# Fitting a nanobody to a MazG-like protein

How does a binder grip a surface that is both greasy and charged? This site on a MazG-like family protein from Bacillota sets tryptophans and aliphatic side chains among acids and lysines. Covering the nonpolar groups pays, but charges that lose their water need new partners.

The target sequence: MEDFSMNDMLEMQRALQEKYKNKWEVISPAAGKHKLLWMISEIGEVIDIIKKNGDTKSVEDKNLREHLIEEMADVLMYYNDVLLCYGISANELKEAYRTKFEKNMKRW

The starting nanobody: EVQLVESGGGLVQPGRSLTLSCAASGFTIRNTLMGWYRQAPGKQRELVAAIVRRVIYYADSVKGRFTISRDNAKNSIYLQMNSLRPEDTALYYCAAQSKYARNWYWGQGTQVTVSS

The two are predicted to dock like this:
């Protein structure tokens, strides 16, 4: 199974946005709040799956696990749309994440 | 065949209240992003309030004065506007964005005018 990068995910999201540019809201800072609202709403869907089915069953039942993974992918797609809306590159986010990781390794 | 119909606009004095309504048809609002936008003369349309499932957003200019609500049984959203100011004068639009198609649907707008 082949791994792929944050850059790959952003490029895939750009391809979707280009394909549907005449149907979808244009990527811009003005759309950023809409993408954030959708992302938070999608996290709520993930919580509802777990709340309804229980912690263990949600990861052990094949069909529930597939549904959970699908919803997590939707969350990530909205997250990438937010990055596109505000012009945040994969490198900027990666460096911020690394810096935060190093600080947290020393914090406690 | 998707329609959004706003109502409840009018002329009111500063400090008074209005309730805007938006009835949706051709889709169910339960899992859509629903919002109220406004456009004053010579200005760009701005998001005033939005609701999707349990998530609610308000613009800073209306926070604490306006309340968005949703009634899934009536397939409608509302905007309770309290403590109205002249700066709230605008054409108010109901809008909906579907999750997968990401299309925006717009109503025709309802005028709110706040003046003495």
């Amino acid at each position: 199974m082949e791994d792929f990068s944050m850059n790959d995910m952003l490029e895939m999201q750009r391809a979707l946005q280009e394909k549907y540019k005449n149907k979808w809201e244009v990527i811009s800072p003005a759309a950023g709040k809409h993408k954030l609202l959708w992302m938070i709403s999608e996290i709520g869907e993930v919580i509802d799956i777990i709340k309804k089915n229980g912690d263990t069953k949600s990861v052990e039942d094949k069909n529930l696990r597939e549904h959970l993974i699908e919803e997590m992918a939707d969350v990530l797609m909205y997250y990438n749309d937010v990055l596109l809306c505000y012009g945040i590159s994969a490198n900027e986010l990666k460096e911020a994440y690394r810096t935060k990781f190093e600080k947290n390794m020393k914090r406690w | 065949e998707v329609q959004l119909v706003e109502s409840g606009g009018g002329l009111v004095q500063p400090g008074r209240s209005l309730t805007l309504s938006c009835a949706a048809s051709g889709f169910t609002i339960r899992n859509t992003l629903m919002g109220w936008y406004r456009q004053a003369p010579g200005k760009q349309r701005e998001l005033v309030a939005a609701i999707v499932r349990r998530v609610i957003y308000y613009a800073d200019s209306v926070k604490g004065r306006f309340t968005i609500s949703r009634d899934n049984a009536k397939n409608s959203i509302y905007l309770q506007m309290n403590s109205l100011r002249p700066e709230d004068t605008a054409l108010y639009y109901c809008a909906a964005q579907s999750k997968y198609a990401r299309n925006w649907y717009w109503g025709q707008g309802t005028q709110v005018t706040v003046s003495s």

All structures and binding outcomes here are computed predictions, and none comes from an experiment. Residues are numbered sequentially along each chain, not by an antibody scheme.

At the start, the binder's CDR1 and CDR2 loops lie against a target helix, while CDR3 reaches toward a target loop carrying Trp24. Each trial makes substitutions in the incumbent, the best nanobody so far.

## CDR2 and its neighbors on the helix

What does Val52Ile/Arg54Thr do in CDR2? It is predicted to weaken binding. In the incumbent, Val52 rests against target Leu37, Trp38 and Ser41, while Arg54 pairs with target Asp48 and hydrogen-bonds to the Gly44 backbone. Threonine cannot form that salt bridge, and isoleucine may crowd the helix, but the variant has no reliable placement to confirm either idea.

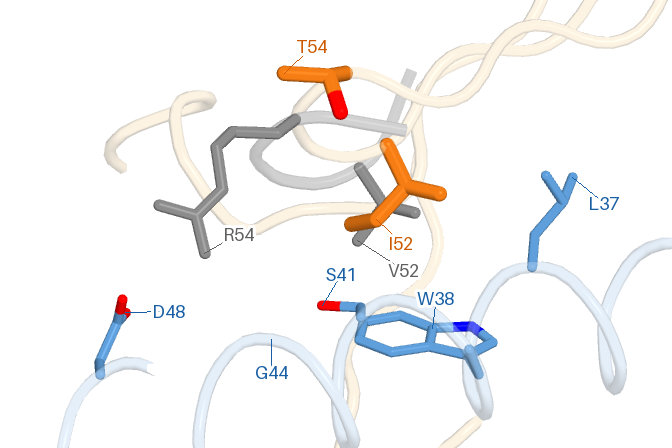
Val52Ile/Arg54Thr near target Leu37, Trp38 and Asp48, with old side chains gray, new ones orange and target residues blue. In every panel, a dashed line is a polar contact in that particular model; a bond that most other predictions lack is treated as absent in the text.

How does Ala50Glu/Arg102Trp/Asn103Gly fare? Predicted binding is weaker. Binder Ala50 and Asn103 only graze the target, whereas Arg102 leans on target Trp24 and pairs with Asp81. The new contacts are uncertain. An acid near target Leu37, a bulky ring and a loop loosened by glycine are all possible costs.

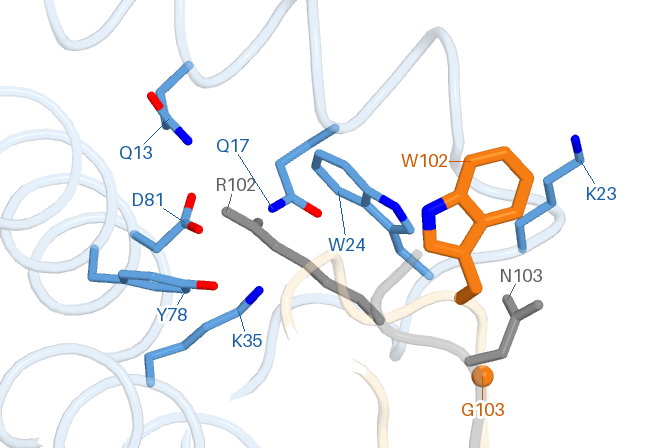
Arg102Trp/Asn103Gly near target Lys23, Trp24, Lys35 and Asp81.

What about Thr32Met/Val52Thr/Lys99His, one substitution in each CDR? The set is computed to be unfavorable. Binder Thr32 hardly meets the target, but Lys99 lies on target Trp38 and forms a salt bridge with Glu42. No dependable pose emerges. Short, mostly neutral histidine probably gives up that bridge, while Thr52 brings a hydroxyl into a largely nonpolar contact.

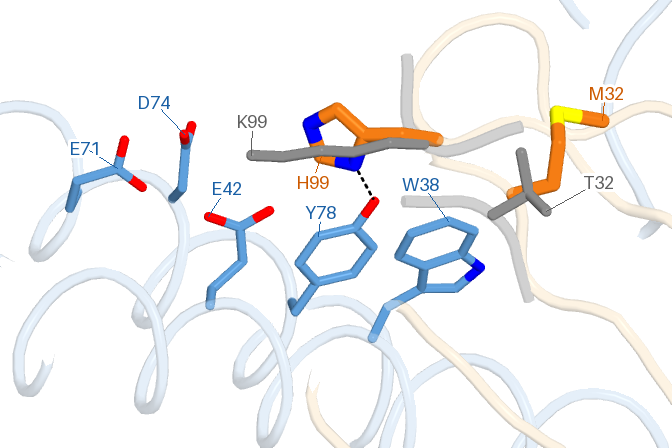
Lys99His/Thr32Met near target Trp38, Glu42 and Tyr78.

## Around the target's tryptophans

What happens with Asn31Thr/Tyr100Gly? Predicted binding is about the same, and the incumbent stays. Binder position 31 brushes target Trp38 with either side chain. Binder Tyr100 only skims target Trp24 and Asp74, and glycine keeps no lasting contact, so the ring seems to contribute little in this pose.

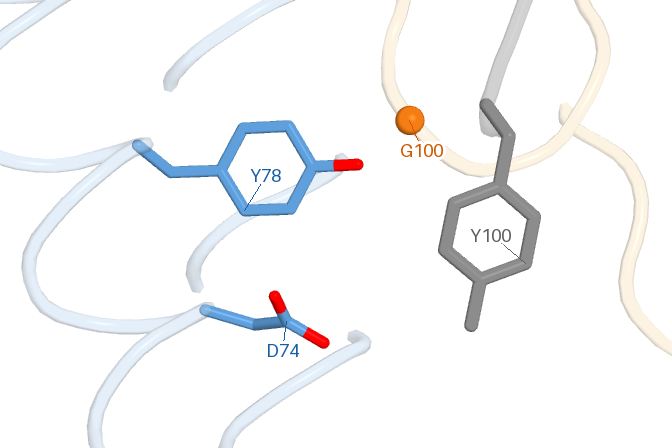
Tyr100Gly near target Asp74 and Tyr78.

Where does Arg54Lys/Val55Ile/Gln97Trp lead? It leads to weaker predicted binding. The first two substitutions conserve the chemistry facing target Asp48 and Ile40. The third replaces an amide that hydrogen-bonds to target Glu25 and Trp38 with a large ring. That makes it the natural suspect, though it is not tested alone and the variant's position is unresolved.

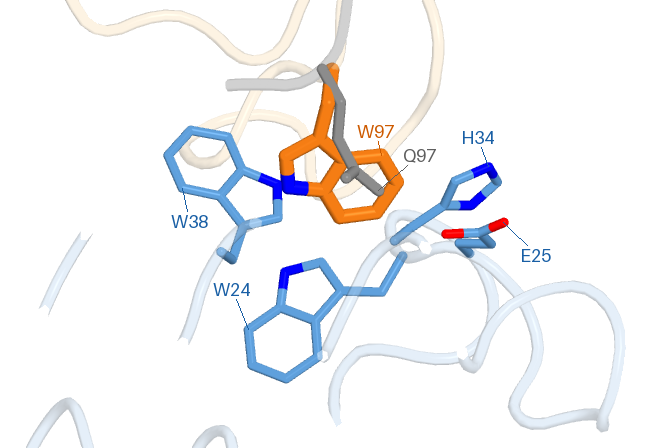
Gln97Trp, laid onto the earlier design's pose, near target Glu25, His34 and Trp38.

How does the site respond to Thr32Asp/Tyr57Glu/Tyr100Phe? The combination is predicted to weaken binding. Binder positions 32 and 100 are peripheral here, but Tyr57 covers target Lys33 and Leu37. Glutamate might attract the lysine, yet it is a poor cover for leucine. Without a trustworthy pose, lost packing remains an inference.

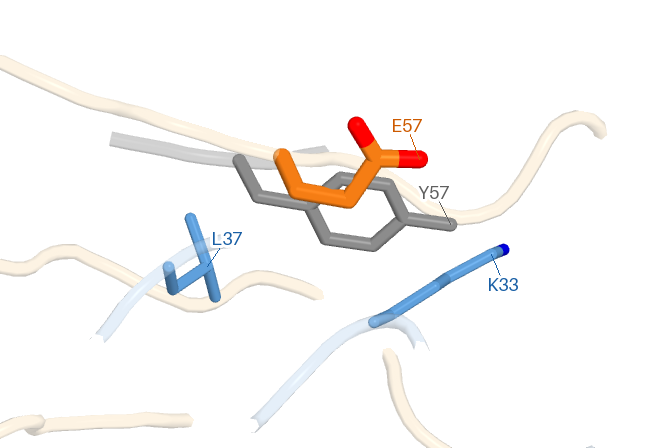
Tyr57Glu near target Lys33 and Leu37.

What comes of Val55Thr/Ala101Pro/Arg102Lys? Predicted binding is essentially unchanged, so none is kept. Binder Thr55 still meets target Ile40 and adds Leu37, and Pro101 turns a faint contact into a backbone hydrogen bond with target Trp24. Binder Lys102 retains target Trp24 and Asp81 and adds Tyr78, but like arginine it sits near the positive Lys35. Extra contacts need not improve a design.

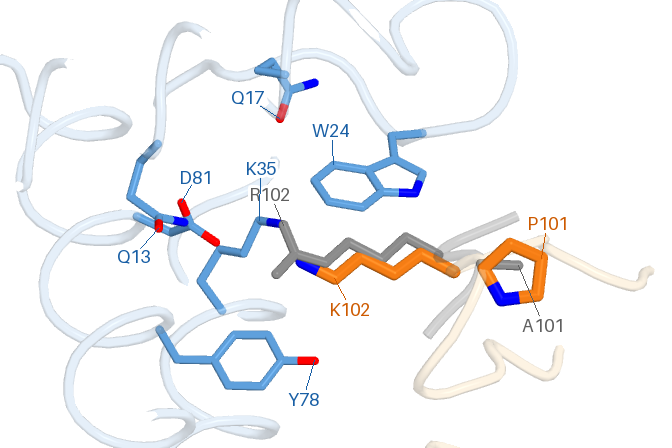
Arg102Lys/Ala101Pro near target Trp24, Lys35, Tyr78 and Asp81.

## The charged side chains

What is the effect of Arg53Leu/Lys99Arg? The pair is computed to be unfavorable. The incumbent's Arg53 and Lys99 form salt bridges with target Glu45 and Glu42, respectively. Leucine removes one charge, and arginine reshapes the other. Losing the partner for target Glu45 is a plausible cause, although the variant cannot be placed with confidence.

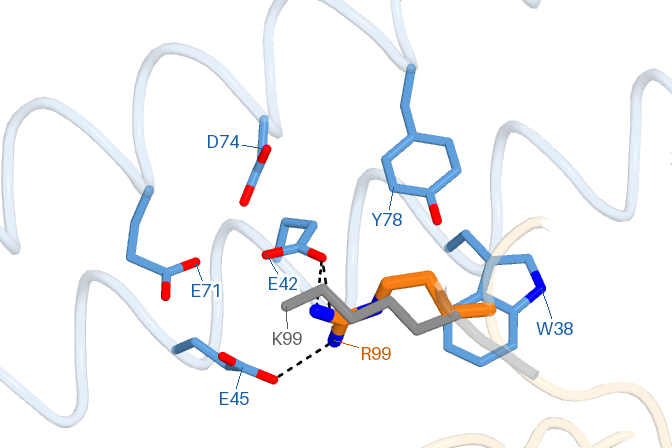
Lys99Arg near target Trp38, Glu42 and Glu45.

And Asn31Tyr/Lys99Thr? Predicted binding is much weaker. Threonine lacks lysine's reach across target Trp38 and its charge for Glu42, while tyrosine adds bulk near the same tryptophan. With no settled pose, the contacts do not explain why the drop is so large.

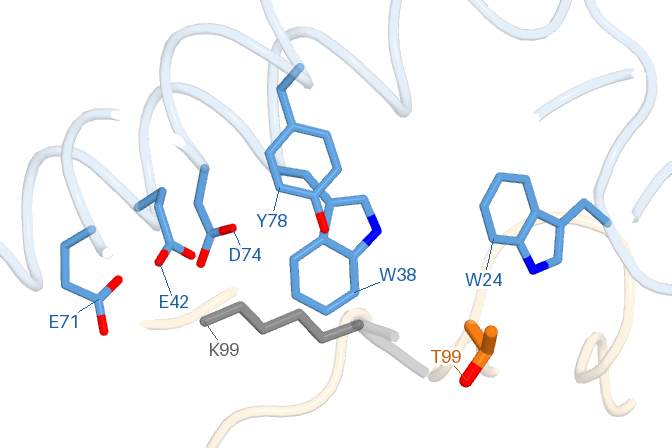
Lys99Thr, laid onto the earlier design's pose, near target Trp38 and Glu42.

What does Ala101Ser/Arg102Glu do in CDR3? It is predicted to strengthen binding, and the variant becomes the incumbent. Binder position 102 gives up its salt bridge with target Asp81 and its packing against Trp24, and both new residues only graze the target loop. However, a positive charge no longer sits beside target Lys35, and binder Asn103 gains a backbone-to-backbone hydrogen bond with target Lys23. Relief of repulsion and a resettled loop may together outweigh the lost bridge.

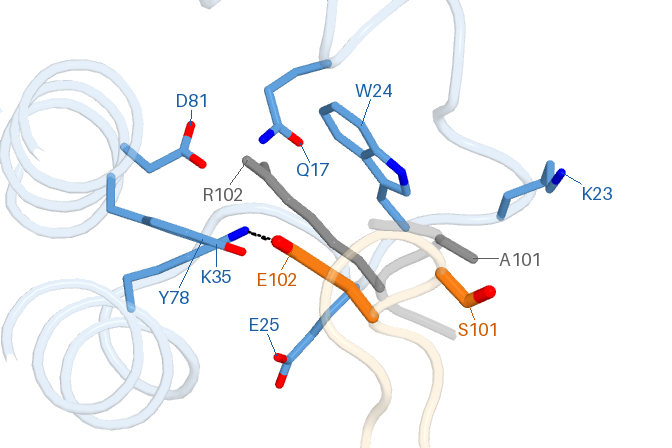
Arg102Glu/Ala101Ser near target Lys23, Trp24, Lys35 and Asp81.

## The aromatic contacts of CDR1 and CDR3

How does Leu33Phe/Ser98Arg/Tyr100Phe compare with this incumbent? Predicted binding is stronger, and all three carry forward. Binder Phe33 covers target His34 as well as Leu37 and Trp38, which leucine was contacting, while position 98 stays marginal. Where binder Tyr100 made a backbone hydrogen bond to target Trp24, Phe100 nestles among target Lys35, Trp38, Tyr78 and Asp81.

The neighbors shift too. Binder Ser101 engages target Trp24 and Asp81, and binder Asn103 bonds to the target's Asn22 backbone. Meanwhile binder Val52 leaves target Leu37, and binder Lys99 loses its packing and salt bridge. Better aromatic burial may explain the gain, but Tyr100Phe also appeared in an unfavorable set, so its company seems to matter.

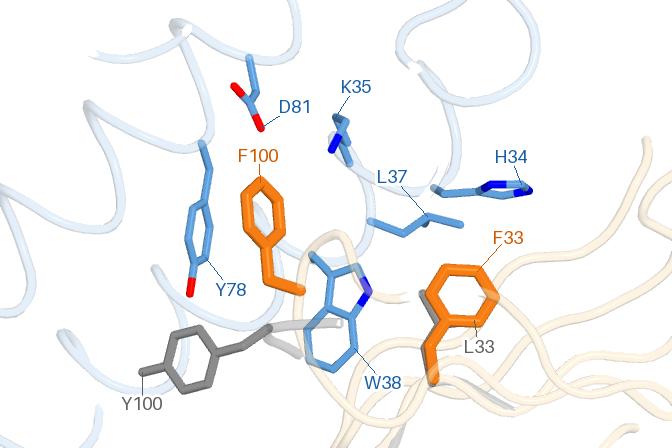
Tyr100Phe/Leu33Phe, with the old binder laid onto the new pose, near target His34, Trp38 and Tyr78.

What follows from Lys99Ile/Ser101Asn/Trp104Phe? The set is computed to be favorable and gives the new incumbent. Binder position 99 now only brushes target Trp38, so there is no bridge left to lose. Binder Asn101, like serine, lies against target Trp24 and hydrogen-bonds to Lys35, Asp81 and the Glu25 backbone. Binder Phe104 keeps tryptophan's packing against target Glu25 and His34 but drops its hydrogen bond to Glu25. These contacts leave the gain unexplained.

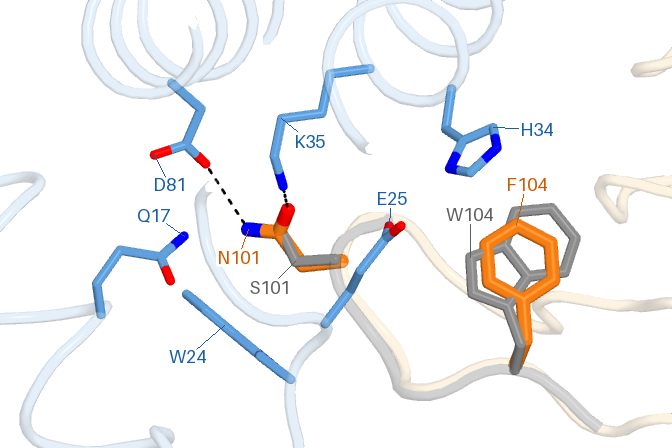
Ser101Asn/Trp104Phe near target Trp24, Glu25, His34 and Asp81.

## Across the helical face and the adjoining loop

How does Val52Trp/Tyr57Phe/Phe104Gln turn out? It is predicted to weaken binding greatly. The incumbent's small Val52 fits against target Trp38 and Ser41, where tryptophan may find no room. Glutamine also removes the ring beside target His34, while Phe57 sheds only a hydroxyl. No reliable structure separates these effects.

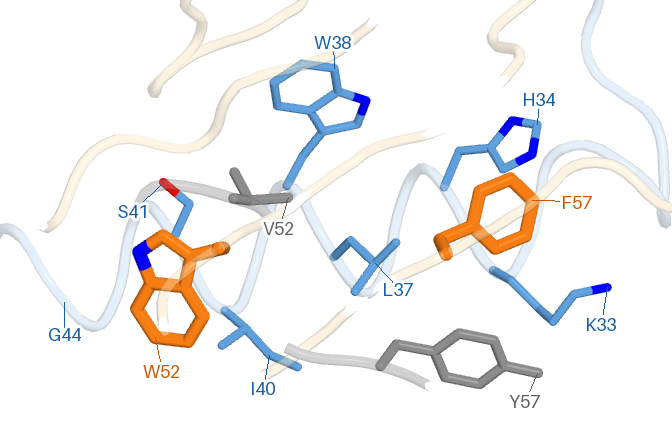
Val52Trp/Tyr57Phe near target Lys33, Leu37, Trp38 and Ser41.

What should we expect of Arg53Tyr/Val55Thr/Glu102Gln? Predicted binding is far weaker. By now binder Arg53 pairs with target Glu42 and Glu45 and hydrogen-bonds to Ser41. Binder Glu102 makes little contact, and Val55Thr was tolerated in an earlier combination. Suspicion therefore falls on the lost arginine, though the new arrangement is uncertain.

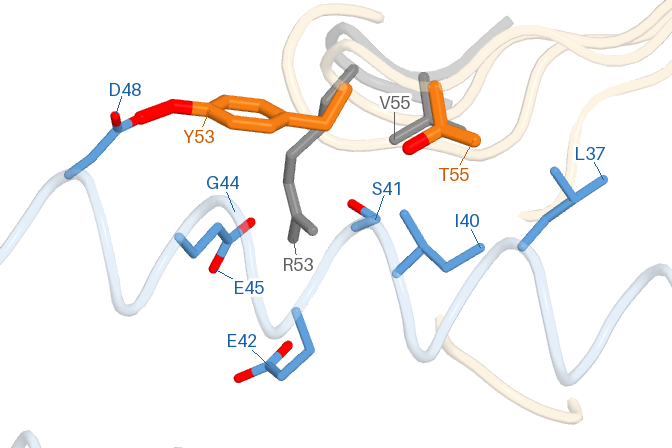
Arg53Tyr/Val55Thr near target Ile40, Ser41, Glu42 and Glu45.

Where does Val55Leu/Asn101Glu rank? It is computed to be strongly unfavorable. Binder Asn101 hydrogen-bonds to both target Lys35 and Asp81, and a longer, negative side chain could suit the first while repelling the second. Leucine may also fit less well than valine against target Ile40 and Ser41. Both are inferences, since the variant finds no clear position.

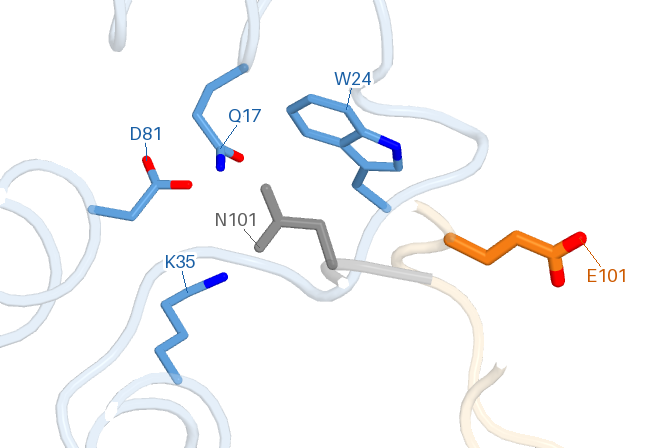
Asn101Glu, laid onto the earlier design's pose, near target Trp24, Lys35 and Asp81.

What does Arg54Asn/Phe100Glu bring? The pair is predicted to weaken binding. Binder Asn54 escapes the like charge of target Lys51, but loses the Asp48 salt bridge and holds no steady contact. Binder Glu100 still meets target Trp38 and Tyr78, even hydrogen-bonding to the latter, but no longer lies against Lys35 or Asp81. These losses apparently outweigh that bond and the new packing of binder Arg53 against target Ser41.

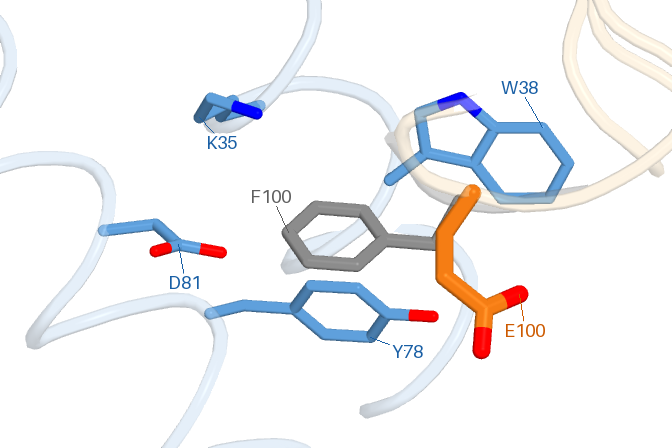
Phe100Glu near target Lys35, Trp38, Tyr78 and Asp81.

How does Phe33Val/Arg53Asn/Val55Thr fare? Predicted binding is much weaker. Valine is probably too small to span target His34, Leu37 and Trp38 as phenylalanine does, and asparagine cannot form salt bridges with target Glu42 and Glu45. The variant lacks a dependable pose, and either loss could contribute.

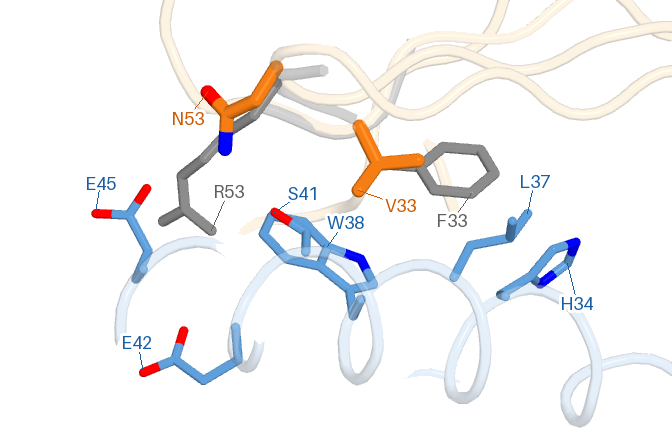
Phe33Val/Arg53Asn, laid onto the earlier design's pose, near target His34, Trp38, Glu42 and Glu45.

## The interface as a whole

The best design is the starting nanobody with Leu33Phe/Ser98Arg/Lys99Ile/Tyr100Phe/Ala101Asn/Arg102Glu/Trp104Phe. Its predicted binding is far stronger than the start's, and its interface is modelled with moderate confidence.

Its sequence: EVQLVESGGGLVQPGRSLTLSCAASGFTIRNTFMGWYRQAPGKQRELVAAIVRRVIYYADSVKGRFTISRDNAKNSIYLQMNSLRPEDTALYYCAAQRIFNENFYWGQGTQVTVSS

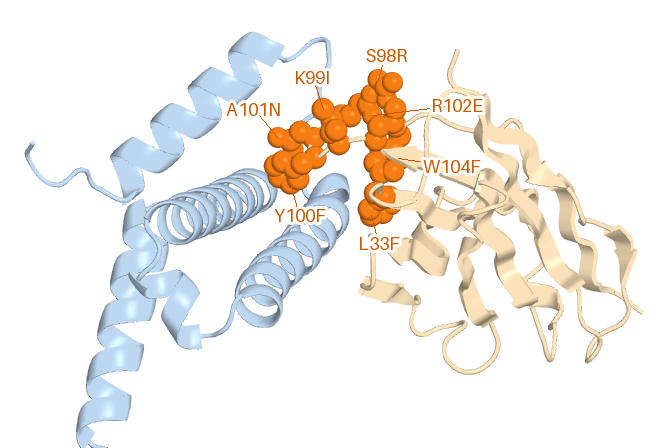
The final complex, with the target pale blue, the binder pale orange and side chains that differ from the start as orange spheres.

What does this target want? Because substitutions came in groups, the advice for each position is an inference. The predictions favor aromatic cover around target His34, Trp38 and Tyr78, supplied by binder Phe33, Phe100 and Phe104. Along the helix, they favor keeping compact side chains at binder positions 52 and 55, a ring at 57, and arginines at 53 and 54 facing target Glu42, Glu45 and Asp48.

Elsewhere they favor neutral hydrogen-bonding groups: binder Asn101 between target Lys35 and Asp81, Asn103 along the target loop's backbone, Gln97 at target Glu25 and Trp38, and the unvaried framework Tyr37 at target His34. They argue against bulky rings at binder positions 52 and 97, acids at 57, 100 and 101, and removing either CDR2 arginine. They also lean away from a positive charge at binder position 102, where a salt bridge comes with a like charge next door.